Redesigning a three-helix binder for the PurS subunit

Target, PurS (phosphoribosylformylglycinamidine synthase subunit) from unclassified Synechococcus: MPRYQARVLVNLRSSVLDPAGEATRSAAFRLGVDGVSKLRIGKAVELELEAPDEDEARRRLELLSDRLLANPVIENWTLELQQA
Starting binder, a 94-residue minibinder: SEYDERILRNLLAKVIATRKEVKALIEAGTKFTGVLQMLYNDISALKDRVIYVMEHADELSEDVYQENISLDIGAFKNRLEKFKLVLDIMAANQ

PurS is a small subunit of an enzyme in purine synthesis. The site combines greasy side chains with exposed loop backbone. On the target, L12, K43 and V45 lie in strands, P19, E22 and R67 to L69 in helices, and S15 to L17 and A70 to I74 in loops. The binder covers it with helices 2 and 3 and the loop between them, while helix 1 stays clear.

Structures and outcomes alike are computed: each Prediction sums up how a structure-prediction model sees the interface, not what a lab has measured. Each design mutates the reference, the best design so far. A design predicted to be better becomes the new reference with all its mutations; otherwise the reference stays as it is.

1. In the starting binder, Y52 on helix 2 packs on the target's L17 and P19. On helix 3, N68 hydrogen-bonds to the backbone of L17 and packs on it, and N78 packs on N71. How would you describe the impact of Y52N + N68L + N78K on binding? Prediction: Strongly negative, most likely. The model no longer finds a docking it trusts, so there are no new contacts to read. One likely factor is that asparagine at 52 gives up an aromatic ring against two greasy residues, but the three mutations are not separated.

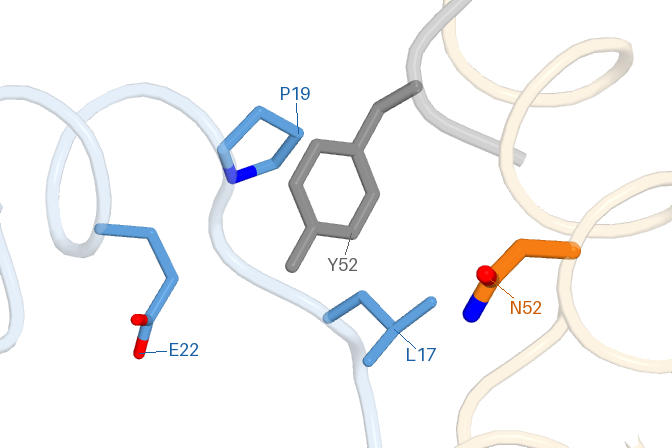
Y52N laid onto the starting design's pose, with the old side chain gray, the new one orange and the target's L17, P19 and E22 blue. Throughout, dashed lines are the polar contacts of just the one model drawn; the text counts only contacts that most of the models share.

2. V35 on helix 2 packs on the target's L68, while R19 on helix 1 and D63 on helix 3 have no lasting contact with the target. Would the binder bind better or worse after R19E + V35L + D63E? Prediction: Neither, it should be similar. L35 still packs on L68, and positions 19 and 63 remain off the interface. Leucine is as greasy as valine, which probably explains why little changes.

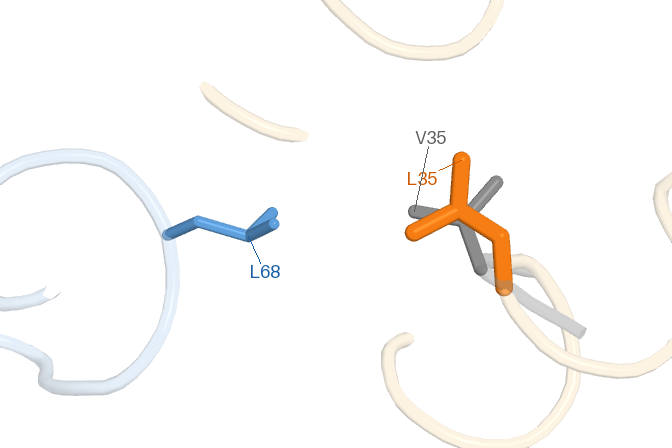
V35L beside the target's L68.

3. R49 on helix 2 hydrogen-bonds to the backbone of the target's L17 and packs on P19. N68 also bonds to that backbone and packs on L17, and R79 on helix 3 packs on N71. How does R49Y + N68M + R79N look for binding? Prediction: Unremarkable, with binding unchanged. Y49 packs on V16, L17 and P19, M68 keeps its packing on L17, and N79 only grazes N71. The binder's L60 and V64 let go of L17. Tyrosine's broad ring may make up for some of the lost contacts.

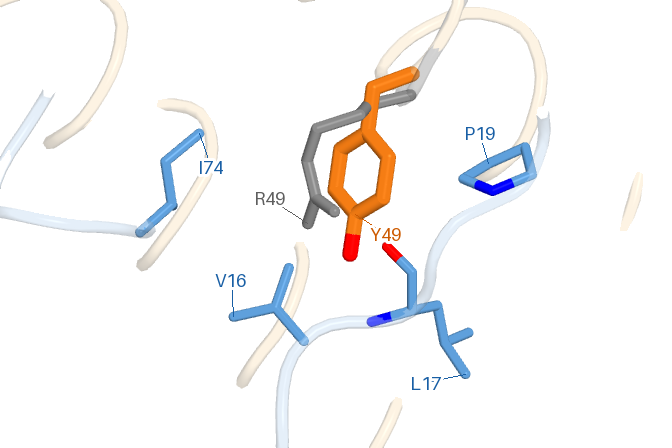
R49Y near the target's V16, L17, P19 and I74.

4. F83 sits on helix 3, facing away from the target. Rank F83L against the reference: which binds the target more strongly? Prediction: Neither; they look equivalent. L83 makes no lasting contact with the target either. One greasy residue replaces another away from the interface, so a small effect is unsurprising.

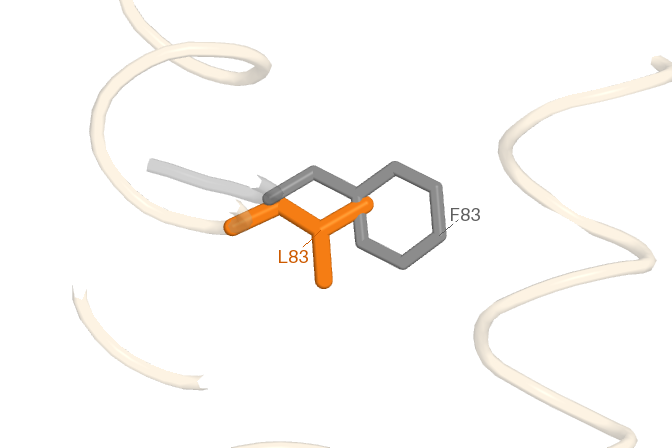
F83L, with no target residue close enough to be drawn.

5. R49 and Y52 are the helix 2 pair over the target's L17 and P19, and L71 on helix 3 packs on I74. Thinking about R49V + Y52F + L71F for the binder: worth it? Prediction: Probably not; binding is predicted to fall sharply. The docking is no longer confident, so the new side chains cannot be placed. Valine is much smaller than arginine and may cover less of P19, though the drop belongs to the three mutations together.

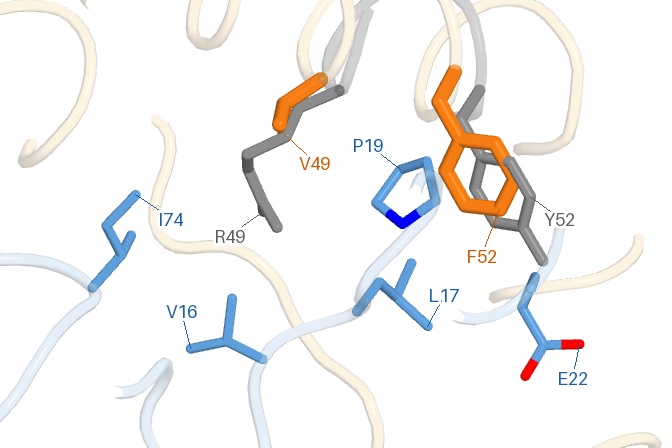
R49V and Y52F laid onto the earlier design's pose, near the target's V16, L17, P19, E22 and I74.

6. D72, F76 and F83 all lie on helix 3 without lasting contact with the target. Does the D72N + F76H + F83L variant retain less affinity for the target than the reference? Prediction: No, it holds more. All three mutations are carried forward. None of the new residues touches the target, but nearby E67 now hydrogen-bonds to the target's S15 and N68 to that residue's backbone. R49 loses its bond to the L17 backbone, and L71 loosens from I74. The contacts do not show how the mutations produce the gain.

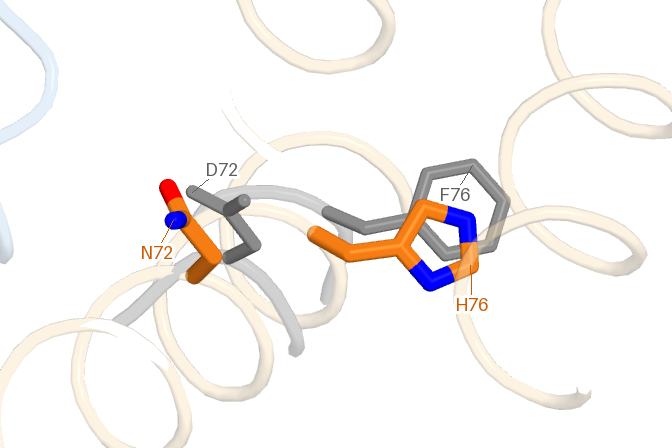
D72N and F76H, with no target residue close enough to be drawn.

7. E67 on helix 3 hydrogen-bonds to the target's S15 and packs on it. L71 sits loosely near S15, V16, V73 and I74, and L85 only skims R67. How would you describe the impact of E67Q + L71F + L85V on binding? Prediction: Negligible, most likely. F71 packs on S15, V16 and I74, while Q67 keeps only a weak touch on S15 and V85 has no lasting contact. The larger aromatic surface may offset the weaker polar contact.

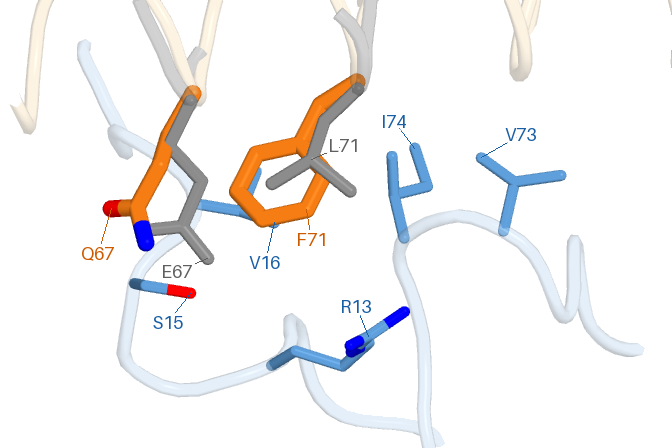
E67Q and L71F near the target's R13, S15, V16, V73 and I74.

8. M38 on helix 2 packs on the target's L68, E67 holds S15, and N78 packs on N71 and V73. Would the binder bind better or worse after M38N + E67L + N78Q? Prediction: Much worse, apparently. The model loses its confident docking. Polar asparagine is probably a poor match for greasy L68, and leucine at 67 cannot hydrogen-bond to S15 through its side chain, but the damage cannot be assigned to one position.

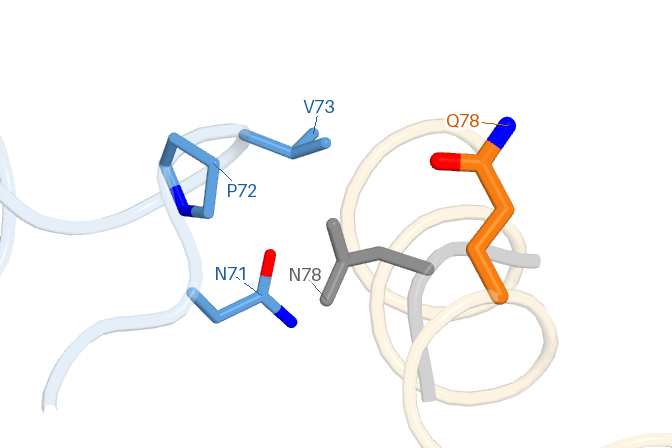
N78Q laid onto the earlier design's pose, near the target's N71, P72 and V73.

9. R49 packs on the target's P19, E67 holds S15, and L71 rests lightly against S15, V16, V73 and I74. How does R49K + E67D + L71V look for binding? Prediction: Poor; binding deteriorates badly. Again no trustworthy docking emerges. Each mutation keeps the general character of its residue, charged or greasy. Aspartate and valine are smaller than what they replace, however, and may fill their places less well.

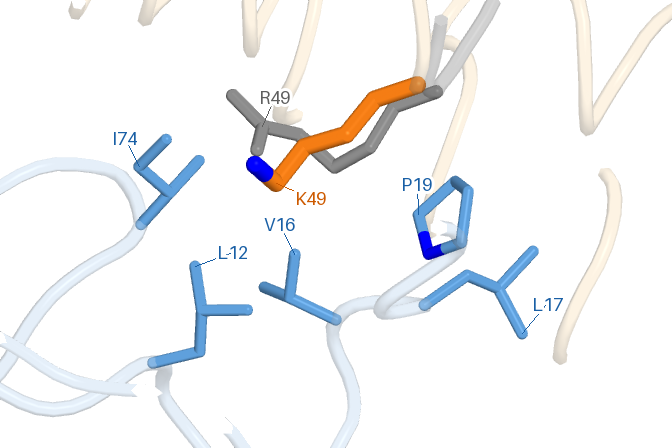
R49K near the target's L12, V16, L17, P19 and I74.

10. M38 packs on the target's L68. N10 on helix 1 and K47 on helix 2 have no lasting contact with the target. Rank N10D + M38Y + K47A against the reference: which binds the target more strongly? Prediction: The variant appears stronger, and all three mutations are kept. Y38 hydrogen-bonds to K43 and to the backbone of L69, and packs on L69. The binder's V35 packs on L68 and R49 on L12, although D42 now lies near the target's like-charged E75. Tyrosine brings both a ring and a polar group, which probably suits this mixed spot, but the other two mutations came with it.

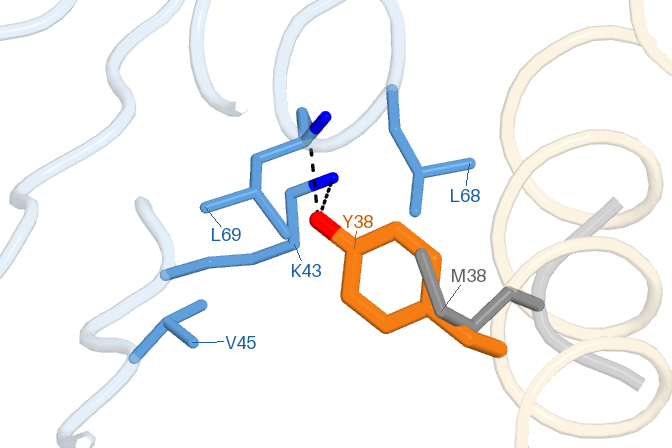
M38Y near the target's K43, V45, L68 and L69.

11. Y38 holds the target's K43 and L69. N68 hydrogen-bonds to the backbone of S15 and L17 and packs on L17. R79 bonds to the backbone of L68 and packs on N71, but lies near like-charged K43. Thinking about Y38R + N68A + R79K for the binder: worth it? Prediction: Probably not; binding is predicted to fall a long way. R38 now sits near K43, A68 only brushes L17, and K79 keeps just its packing on N71. The binder's K82 gains contacts with R67, L68 and A70, evidently not enough to compensate. A positive side chain is a doubtful partner for positive K43.

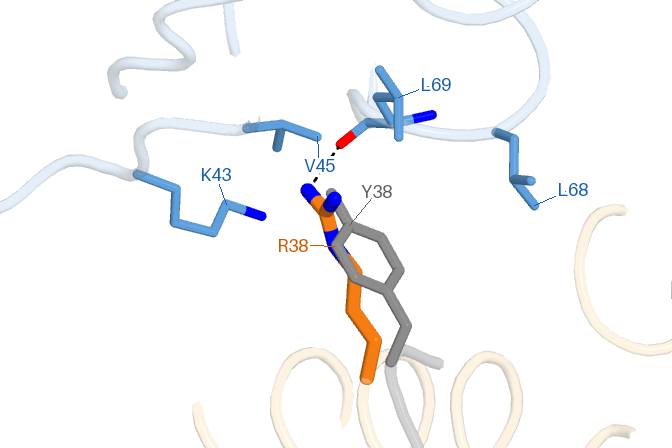
Y38R near the target's K43, V45, L68 and L69.

12. G74 on helix 3 comes only lightly against the target's V73. Does the G74I variant retain less affinity for the target than the reference? Prediction: Yes, it retains much less. I74 does pack on V73, while R49 loses its packing on L12 and its bond to the L17 backbone. The added bulk may crowd a close approach, but the contacts alone do not settle it.

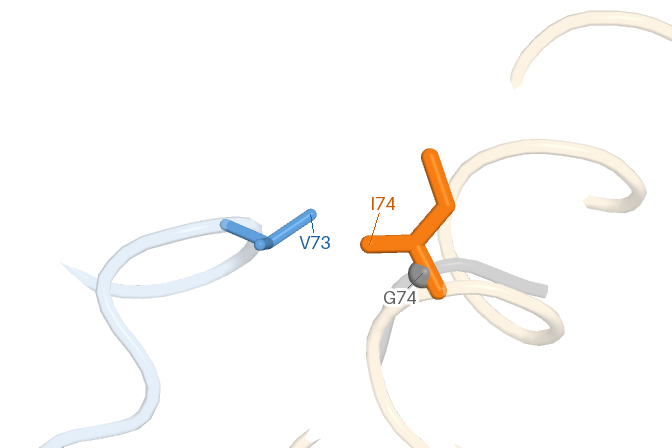
G74I beside the target's V73.

13. Y38 holds K43 and L69 on the target, R49 packs on L12, V16 and P19 and bonds to the L17 backbone, and N78 packs on N71. How would you describe the impact of Y38R + R49K + N78D on binding? Prediction: Negative, most likely. R38 has no lasting contact with the target. K49 still packs on L12, V16 and P19, and now on I74, but without the backbone bond, and D78 stays on N71. The missing tyrosine contacts are a plausible cause, though not an isolated one.

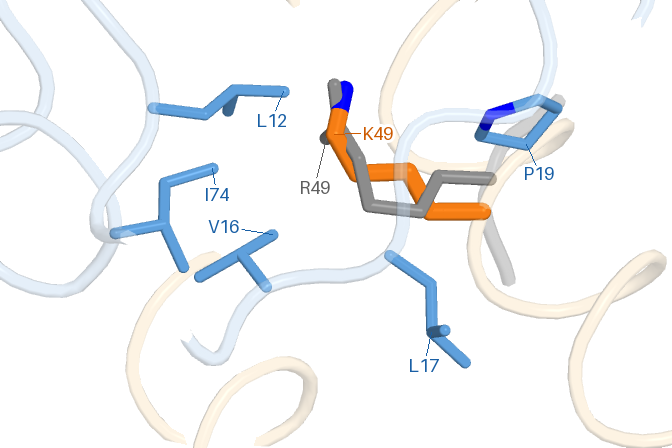
R49K near the target's L12, V16, L17, P19 and I74.

14. N68 bonds to the backbone of the target's S15 and L17, L71 sits loosely over S15, V16, V73 and I74, and N78 packs on N71. Would the binder bind better or worse after N68Q + L71I + N78S? Prediction: Neither, it should be similar. Q68 keeps all of N68's contacts, I71 stays as loose as L71, and S78 skims N71, P72 and V73. E67 loses its bond to S15 and V64 its packing on L17. Glutamine carries the same polar group as asparagine, which probably helps.

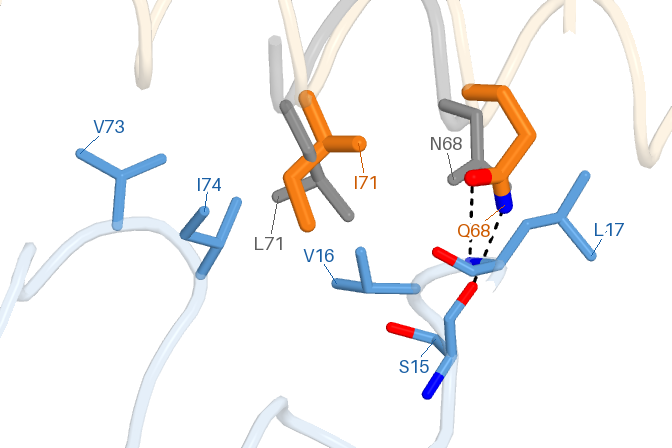
N68Q and L71I near the target's S15, V16, L17, V73 and I74.

15. R79 bonds to the backbone of the target's L68 and packs on N71, but lies near K43, which is also positive. How does R79E look for binding? Prediction: Promising: binding improves, and E79 is carried forward. E79 hydrogen-bonds to N71, and K82 now bonds to the backbone of L68 and A70 and packs on L68. R49 gives up L12 and the L17 backbone. Removing a positive charge near K43 is the likely benefit.

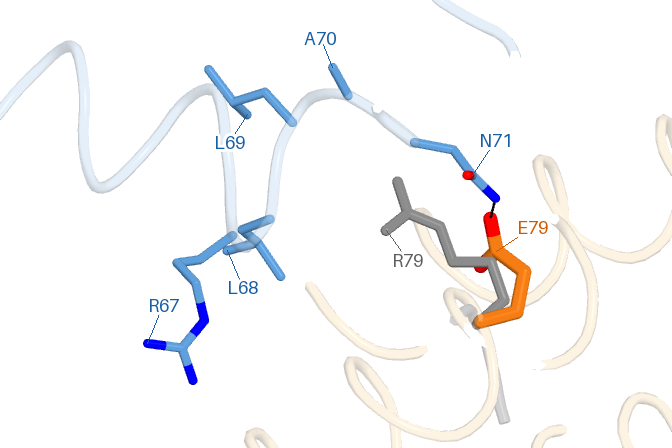
R79E near the target's R67, L68, L69, A70 and N71.

16. V64 on helix 3 packs on the target's L17, and L71 lies loosely near S15, V16, V73 and I74. A75 packs on I74 and hydrogen-bonds to N71 through its own backbone. Rank V64E + L71V + A75M against the reference: which binds the target more strongly? Prediction: The reference binds far more strongly. E64 has no lasting contact, V71 only grazes V73 and I74, and M75 keeps A75's contacts. N68 loses its bonds to the S15 and L17 backbone, and E67 its bond to S15. A charged glutamate is probably a poor replacement for valine beside greasy L17.

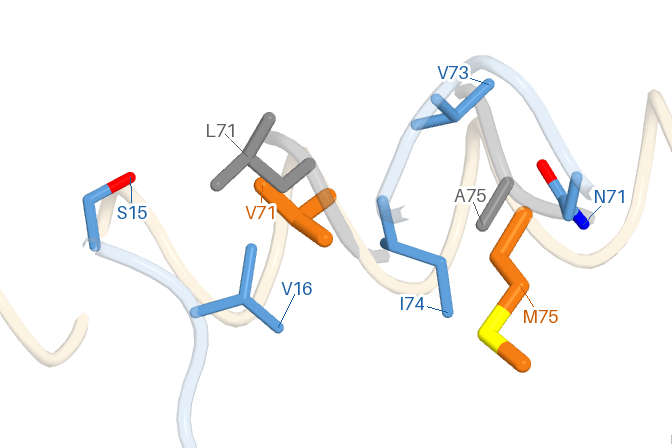
L71V and A75M near the target's S15, V16, N71, V73 and I74.

17. V53 on helix 2 just reaches the target's L17. Thinking about V53G for the binder: worth it? Prediction: Not for binding; no change expected. G53 has no lasting contact, while R49 now packs on L17. The valine's light touch probably contributed little.

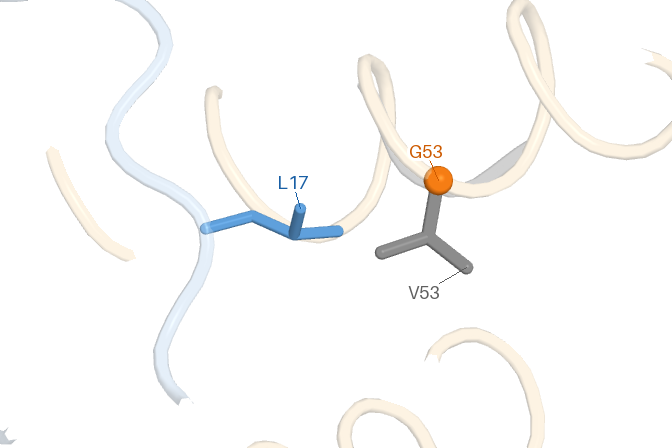
V53G beside the target's L17.

18. V35 packs on the target's L68, Y52 on L17 and P19, and L60, in the loop between helices 2 and 3, on L17. Does the V35E + Y52V + L60A variant retain less affinity for the target than the reference? Prediction: Yes, it retains far less. No docking is predicted with confidence. All three mutations reduce the greasy or aromatic surface offered to greasy residues, a likely cause that cannot be divided among them.

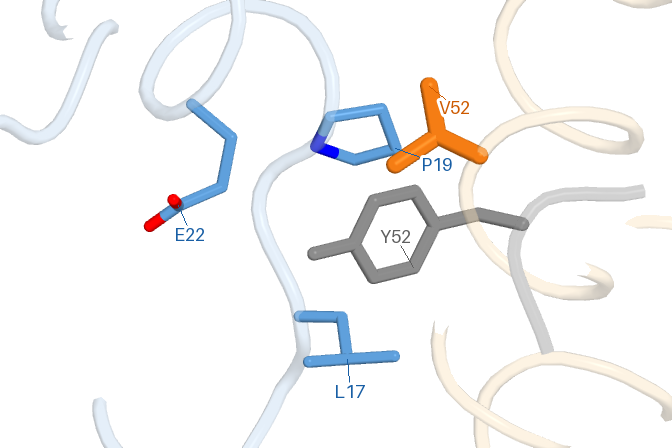
Y52V laid onto the earlier design's pose, near the target's L17, P19 and E22.

19. E79 on helix 3 hydrogen-bonds to the target's N71. How would you describe the impact of E79L on binding? Prediction: Negligible, most likely. L79 merely grazes N71, and K82 loses its bond to the L68 backbone. Leucine, like glutamate, puts no positive charge near K43, which may matter more than the bond to N71.

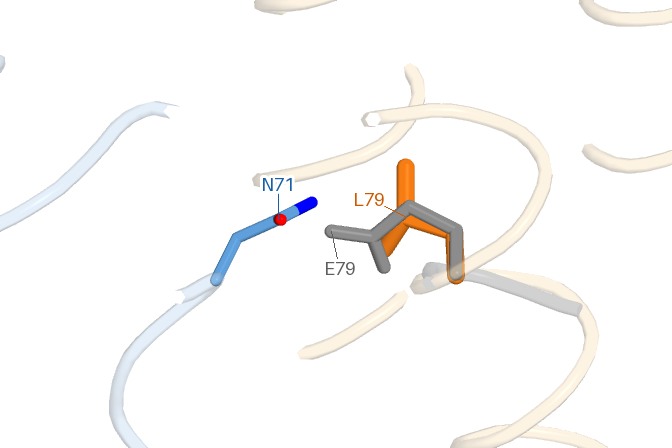
E79L beside the target's N71.

The best design overall is the one from paragraph 15, carrying N10D + M38Y + K47A + D72N + F76H + R79E + F83L. It is predicted to bind far better than the starting binder.

Final binder: SEYDERILRDLLAKVIATRKEVKALIEAGTKFTGVLQYLYNDISALADRVIYVMEHADELSEDVYQENISLNIGAHKNELEKLKLVLDIMAANQ

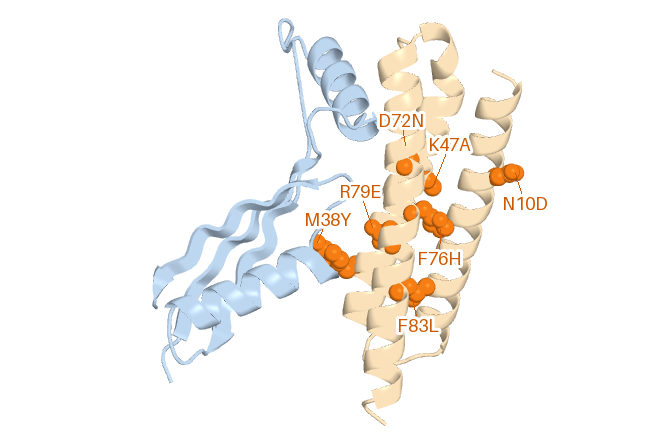
The whole final complex, target pale blue and binder pale orange, with the side chains that differ from the start shown as orange spheres.

What does this target want from a binder? The predictions favor a greasy and aromatic face on helix 2. At 35, valine or leucine suits L68. At 52, tyrosine covers L17 and P19, and every design that replaced it fell sharply, always alongside other mutations. Position 38 favors tyrosine, which meets K43 and L69; both arginine designs did worse. At 49, arginine or perhaps tyrosine looks safer than valine or lysine, again judged only in combinations.

The loop and helix 3 continue the pattern. L60 and V64 offer greasy surface to L17. Position 68 favors asparagine or glutamine, which reach the loop backbone; methionine was tolerated in one combination. Position 71 accepts leucine, isoleucine or phenylalanine, while both valine designs fell. At 67, glutamate can bond to S15, though losing that bond was not always costly. Position 78 accepts asparagine or serine, with larger or charged replacements appearing only in designs that fell.

The clearest cautions come from single mutations: keep G74 small, and keep positive charge away from K43 at position 79, where glutamate and leucine look equivalent. Finally, mutations away from the interface can accompany a predicted gain that contacts do not explain, so they deserve testing too.